The target was a PARP-type domain-containing protein from Alphaproteobacteria, possibly a single domain of it.

Target sequence: MTEKRLWIALVTFERRDEKQHMLPEWAHGACGWMVAVAQDEEAARGLLVRDVESQGFRVLAIEDEREVFGDDEIEEVDDHLAMNFRVIEPRKQTVWGTIHGYMGEGEA

Starting nanobody, numbered sequentially along the chain: QVQLQESGGGLVQPGGSLRLSCAASGRTLSYYAMGWFRQAPGKGREFVASIRWRSGSTDYTDSVKGRFTISRDNAKNTMYLQMNNLKPEDTATYYCARAPPPRYLGRAGNYEHWGQGTQVTVSS

Computed backbone of the complex, before any changes:
Amino acid sequence: MTEKRLWIALVTFERRDEKQHMLPEWAHGACGWMVAVAQDEEAARGLLVRDVESQGFRVLAIEDEREVFGDDEIEEVDDHLAMNFRVIEPRKQTVWGTIHGYMGEGEA
Amino acid sequence: QVQLQESGGGLVQPGGSLRLSCAASGRTLSYYAMGWFRQAPGKGREFVASIRWRSGSTDYTDSVKGRFTISRDNAKNTMYLQMNNLKPEDTATYYCARAPPPRYLGRAGNYEHWGQGTQVTVSS
Repeated sequence: MTEKRLWIALVTFERRDEKQHMLPEWAHGACGWMVAVAQDEEAARGLLVRDVESQGFRVLAIEDEREVFGDDEIEEVDDHLAMNFRVIEPRKQTVWGTIHGYMGEGEA
Repeated sequence: QVQLQESGGGLVQPGGSLRLSCAASGRTLSYYAMGWFRQAPGKGREFVASIRWRSGSTDYTDSVKGRFTISRDNAKNTMYLQMNNLKPEDTATYYCARAPPPRYLGRAGNYEHWGQGTQVTVSS
């Protein structure tokens, strides 16, 4: 009936909670590729937003979202994402790849 | 490791055209953005144009809109800048660069890899 499917997307996010510890002080926000294990695109997007927001961030964009069918397509966008996916715990539905911090507009 | 190499610079008269190329070499596994910056002697590095690699979405600084066109060729892993109706104020060393984030692409500090630069001179 239902199969768990794999989705990747590029997620851009920024601080919401001052207590998050994933980003260094210089970073206004960050981006990275993520995997979601979900039945459809809507469910995948919901999982990504919930995971990012649970870490004290605000999602700014989810881009280039698409279904993938194996490790090679994940590795194509991010080797670390593929590595993390290969060791995913059985019940986990999201995986983070490399996180790239960025500086915002107007502040040096 | 990614290396970026610009080419296509030269000397042209006002009103002329040039096409710059930025070839990426080494392994490339990501869907990042790329951009062009320029630097005139004694001045800071200025954003010219950016392109988001997968979507093809572009952005330009106001002074080049309508005259410059950024594009890419995925098969050749190459970015281009077509520069038309060149003016003396376009004279600069032009750099290509690659950014992981798809935001604030006008900020040079958000680019991780840079080319060596190619000289563009617009003079009578």

All structures and outcomes here were computed predictions, and none was confirmed by experiment.

The binder bearing Y104D/R107Y was predicted to fall far short of the starting design, which served as the template. In the binder's CDR3, Y104 had rested against target Y102, G104 and E105, while R107 had hydrogen-bonded to the backbone of target G104 and E107. The variant had no reliable pose, perhaps because it lost a ring at 104 and became more negative beside an acidic loop.

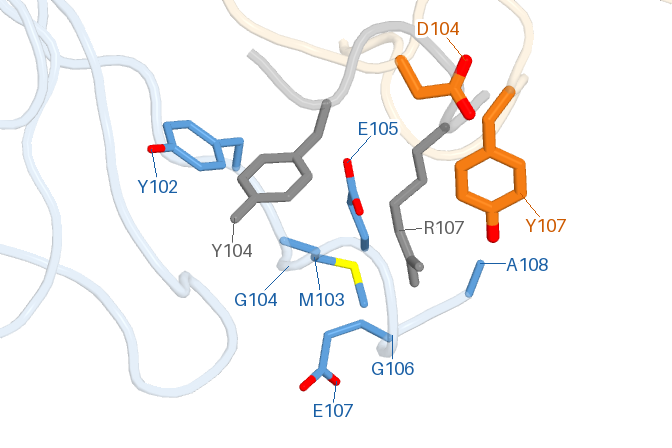
Y104D/R107Y beside target residues Y102 to A108, with old side chains gray, new ones orange and target residues blue. Only one of the repeated predictions is pictured each time, with dashes for its possible hydrogen bonds; the text goes by what most predictions agree on, which may be fewer bonds.

The R103K/Y104L/N110G/E112L variant was expected to lose much of its affinity and could not be placed with confidence. Binder R103, Y104 and N110 had all leaned on target Y102, whereas binder E112 had only grazed target H100. Disturbing three partners of one tyrosine may have been the main cost.

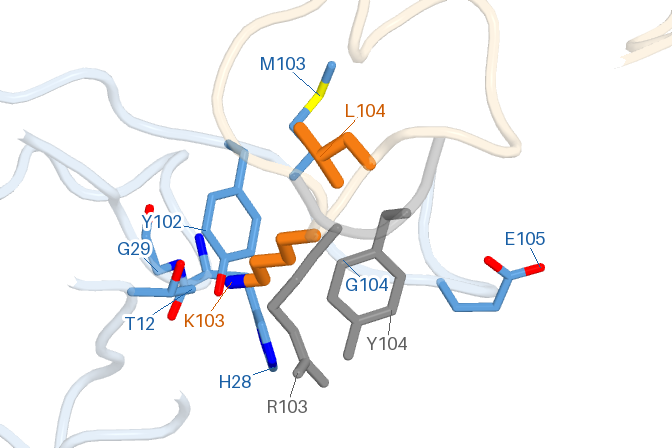
R103K/Y104L laid onto the template's pose, near target T12, H28 and Y102 to E105.

Carrying L29N/R54Y/P100Q/N110L, the modelled complex appeared far less stable than the template. Binder R54, in CDR2, had formed a salt bridge with target D64, and binder N110 had hydrogen-bonded to the backbone of target M103. Neither replacement side chain could reproduce its predecessor's bond, though without a dependable pose the cause stayed uncertain.

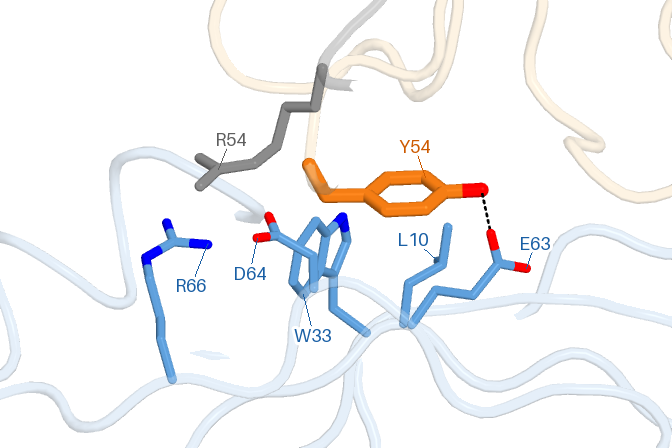
R54Y near target L10, W33, E63, D64 and R66.

The thing to know about R52Y/G109L was that it weakened the predicted interaction, leaving no clear binding mode. Binder R52 had been salt-bridged to target E63, while binder G109 had merely brushed target M103. Losing the charge pair was a plausible cause, although leucine may also have crowded the loop.

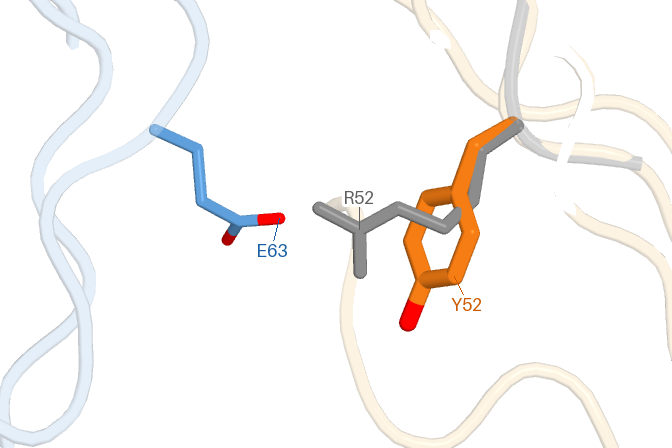
R52Y laid onto the template's pose, beside target E63.

With R27M/S30F/P101K/R107I, predicted binding suffered. Binder R27 and S30, in CDR1, had scarcely reached the target, but binder P101 had sat against target Y102 and binder R107 had bonded to the target's backbone. The variant's placement was too uncertain to show which change mattered.

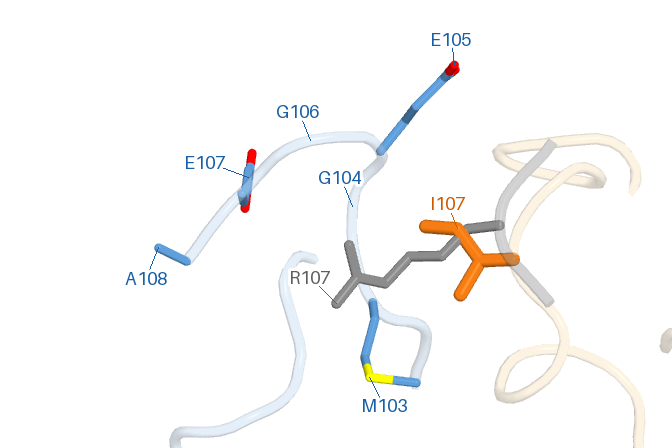
R107I beside target residues M103 to A108.

L105A/N110S seemed to diminish predicted affinity sharply, and no convincing pose emerged. Binder L105 had made no lasting contact, so suspicion fell on N110, since serine might be too short to reach the backbone of target M103. A role for the leucine in shaping CDR3 remained possible.

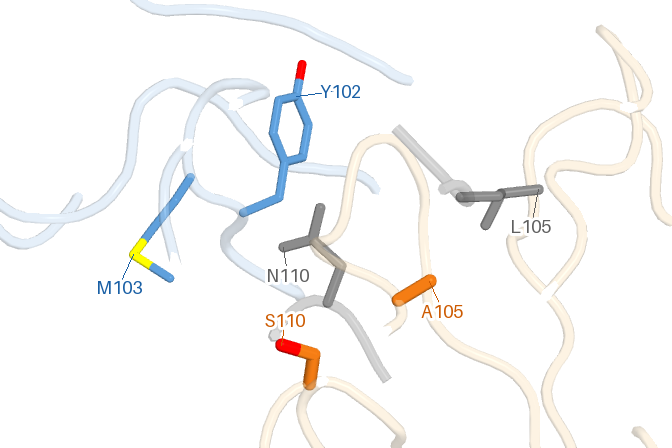
L105A/N110S near target Y102 and M103.

The binder bearing L29S/S30G/Y32V/R107V outperformed the template in the prediction and replaced it. Three marginal CDR1 positions became real contacts: S29 hydrogen-bonded to target D79 and lay against V77, G30 made a backbone-to-backbone hydrogen bond with target V77, and V32 nestled against target L10 and W33. Smaller side chains may have let the loop approach more closely. Binder R52 also gained a salt bridge to target D64. The gain came even though binder V107 lacked the arginine's hydrogen bonds and binder R103 lost touch with target Y102.

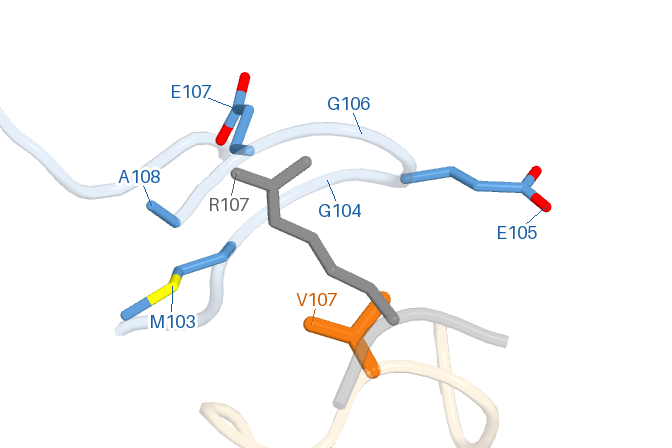
R107V beside target residues M103 to A108.

The G30Y/R54Q/Y104P/G109Y variant was predicted to lose a great deal of affinity and had no trustworthy pose. A bulky ring at binder position 30 may have disrupted the new backbone bond to target V77. Proline at binder 104 was also unlikely to cover the tyrosine's patch, which now included target H28.

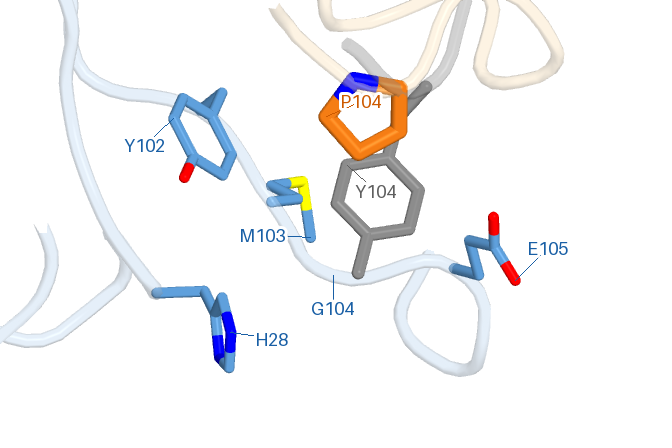
Y104P near target H28 and Y102 to E105.

Carrying R103T/Y104I, the computed complex appeared much less stable than the template. Binder R103 had lain against target T12, and binder Y104 had spanned target H28, Y102, G104 and E105. The shorter, branched replacements probably lacked that reach, though no reliable structure was available to show it.

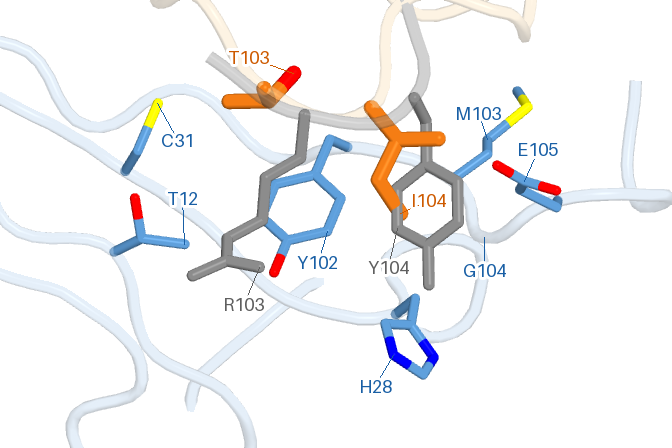
R103T/Y104I near target T12, H28, C31 and Y102 to E105.

What stood out about P101W/Y104Q was that it greatly weakened the modelled interaction, leaving the pose unresolved. Both original binder residues had pressed against target Y102. Tryptophan may have been too large for the proline's space, while glutamine offered no aromatic face.

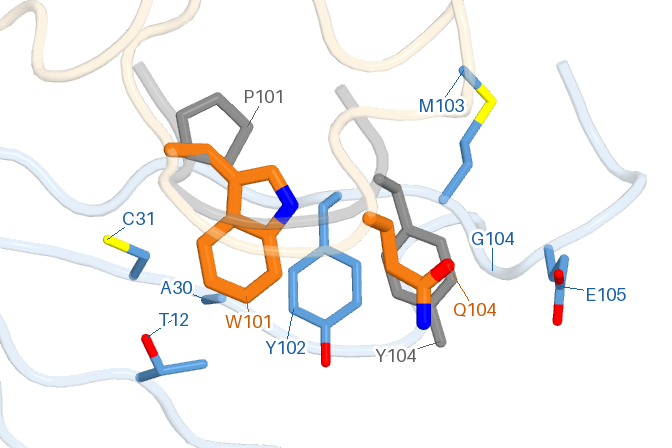
P101W/Y104Q near target T12, A30, C31 and Y102 to E105.

As for S29L/G30S/Y104F/V107R, predicted binding declined and the binder could not be positioned reliably. Three mutations restored starting residues, including at the two CDR1 positions that had hydrogen-bonded to target D79 and V77. The loss therefore could not be pinned on the missing hydroxyl at binder 104.

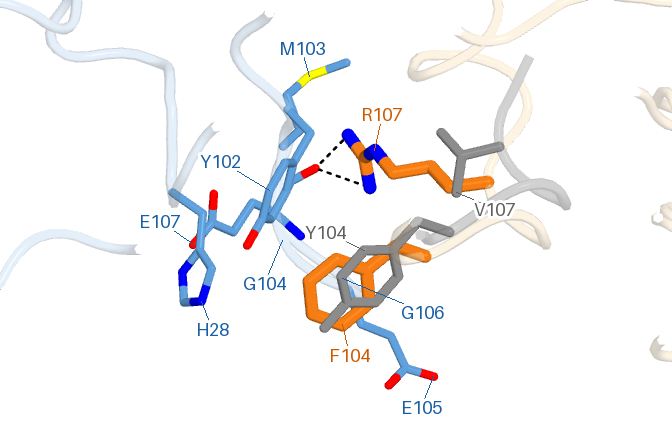
Y104F/V107R near target H28 and Y102 to E107.

P100Y/P101V seemed to enhance predicted affinity, and this variant became the template. Binder Y100 kept the proline's contact with target H100, while binder V101 touched target C31 and H100 as well as Y102. Binder R103 also regained target Y102. Removing two rigid prolines may have let CDR3 settle better against these target strands.

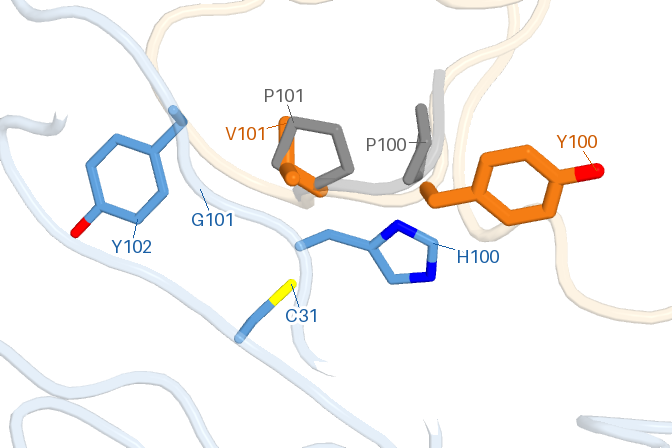
P100Y/P101V beside target C31, H100, G101 and Y102.

The binder bearing V32T/R54F was computed to underperform the template by a wide margin. Binder T32 kept target L10 but lost W33, suggesting that a hydroxyl suited this hydrophobic patch poorly. Binder F54 met target W33 and D64 and removed a positive charge from beside target R66, but its ring could offer the aspartate no hydrogen bond. Either mutation could have been responsible.

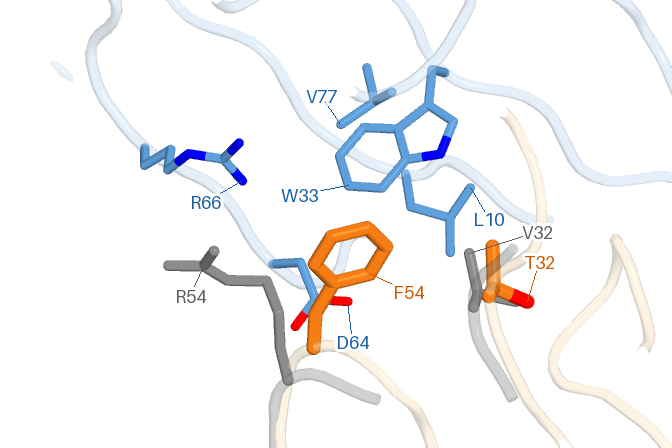
V32T/R54F near target L10, W33, D64, R66 and V77.

The Y100L/R103F variant was expected to lose affinity for the target. Binder L100 still touched target H100, and binder F103 kept the arginine's contacts with target T12, L60 and Y102 while adding A61. The contacts did not explain the loss.

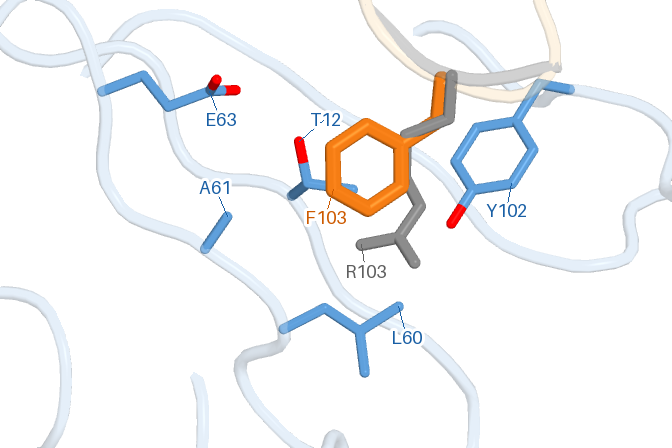
R103F near target T12, L60, A61, E63 and Y102.

Carrying Y100T/Y104T, the predicted complex appeared less stable than the template. Both binder threonines found hydrogen bonds, T100 to target H100 and T104 to the backbone of target M103. However, binder 104 lost its hydrogen bond to target H28 and its packing against target H28 and Y102. Small polar groups apparently did not make up for two aromatic rings.

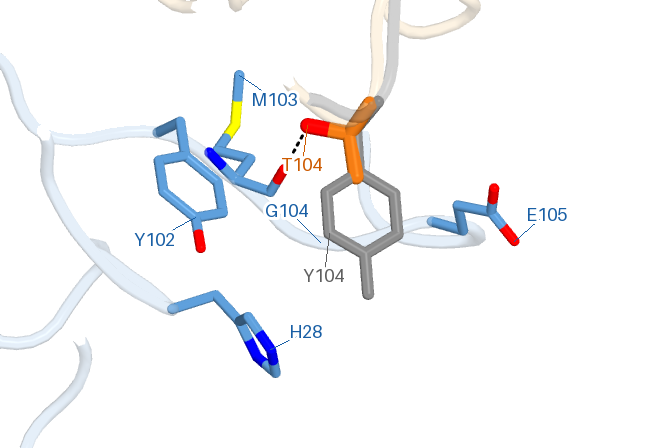
Y104T near target H28 and Y102 to E105.

The main point about S29L/Y100P/V101P/V107R, four returns to starting residues, was that it severely weakened the predicted interaction. Binder L29 held no stable contact where serine had touched target E76, and binder V32 came away from target L10 and W33. Several gains did not compensate: binder R107 bonded to the target's backbone again, binder R54 paired with target D64, and binder Y31 met target W33 and D64. The prolines touched the same residues as the side chains they replaced, so contacts alone did not explain any preference at those positions.

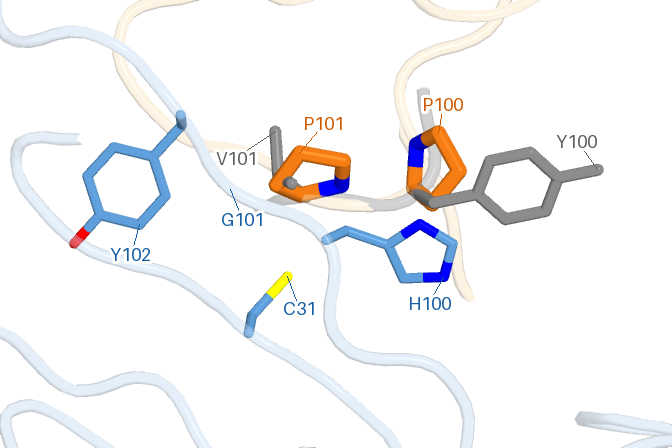
Y100P/V101P beside target C31, H100, G101 and Y102.

With R54N/P102V, predicted binding improved, and both mutations were kept. Binder N54 hydrogen-bonded to target D64 without holding a like charge near target R66, a plausible advantage on a surface of mixed charge. Binder V102 retained target L10 but gave up C31. The two contributions could not be separated.

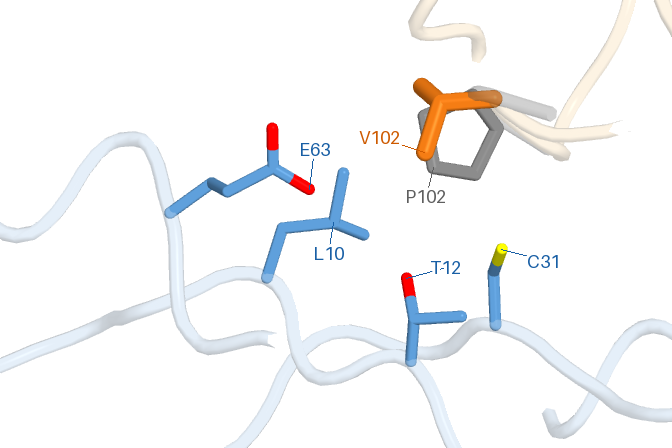
P102V near target L10, T12, C31 and E63.

That variant was the best overall, differing from the start by L29S/S30G/Y32V/R54N/P100Y/P101V/P102V/R107V. It was predicted to bind far better than the starting nanobody, although confidence in its modelled interface was only moderate.

Final sequence: QVQLQESGGGLVQPGGSLRLSCAASGRTSGYVAMGWFRQAPGKGREFVASIRWNSGSTDYTDSVKGRFTISRDNAKNTMYLQMNNLKPEDTATYYCARAYVVRYLGVAGNYEHWGQGTQVTVSS

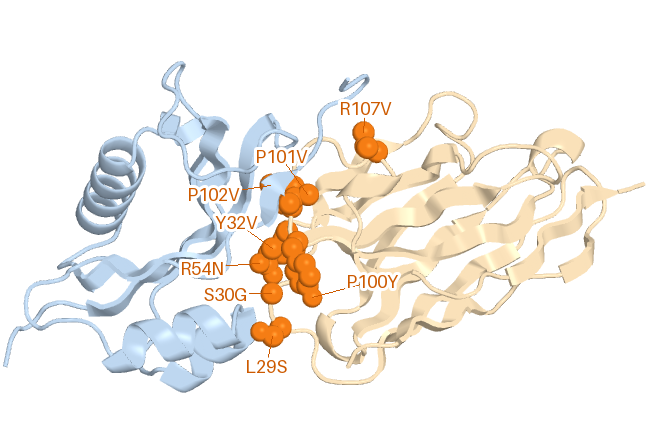
The final complex, with the target pale blue, the binder pale orange and side chains that differ from the start as orange spheres.

The predictions favored a CDR3 fitted around target H100 to E105, though every preference was inferred from mutations made in groups. On the binder, that meant tyrosine at 100, compact hydrophobic residues at 101 and 102, arginine at 103, tyrosine at 104 reaching target H28, and asparagine at 110 bonding to the backbone of target M103. Valine sufficed at binder 107. In CDR1 they favored small residues at 29 and 30 for hydrogen bonding around target V77 and D79, with valine at 32 against target L10 and W33. In CDR2 they favored arginine at 52 for target E63 and D64, and neutral, polar asparagine at 54. They disfavored every variant that replaced binder R52, R103, Y104 or N110, as well as those with an aromatic ring at binder 30 or 54, threonine at 32, or a large side chain at 101.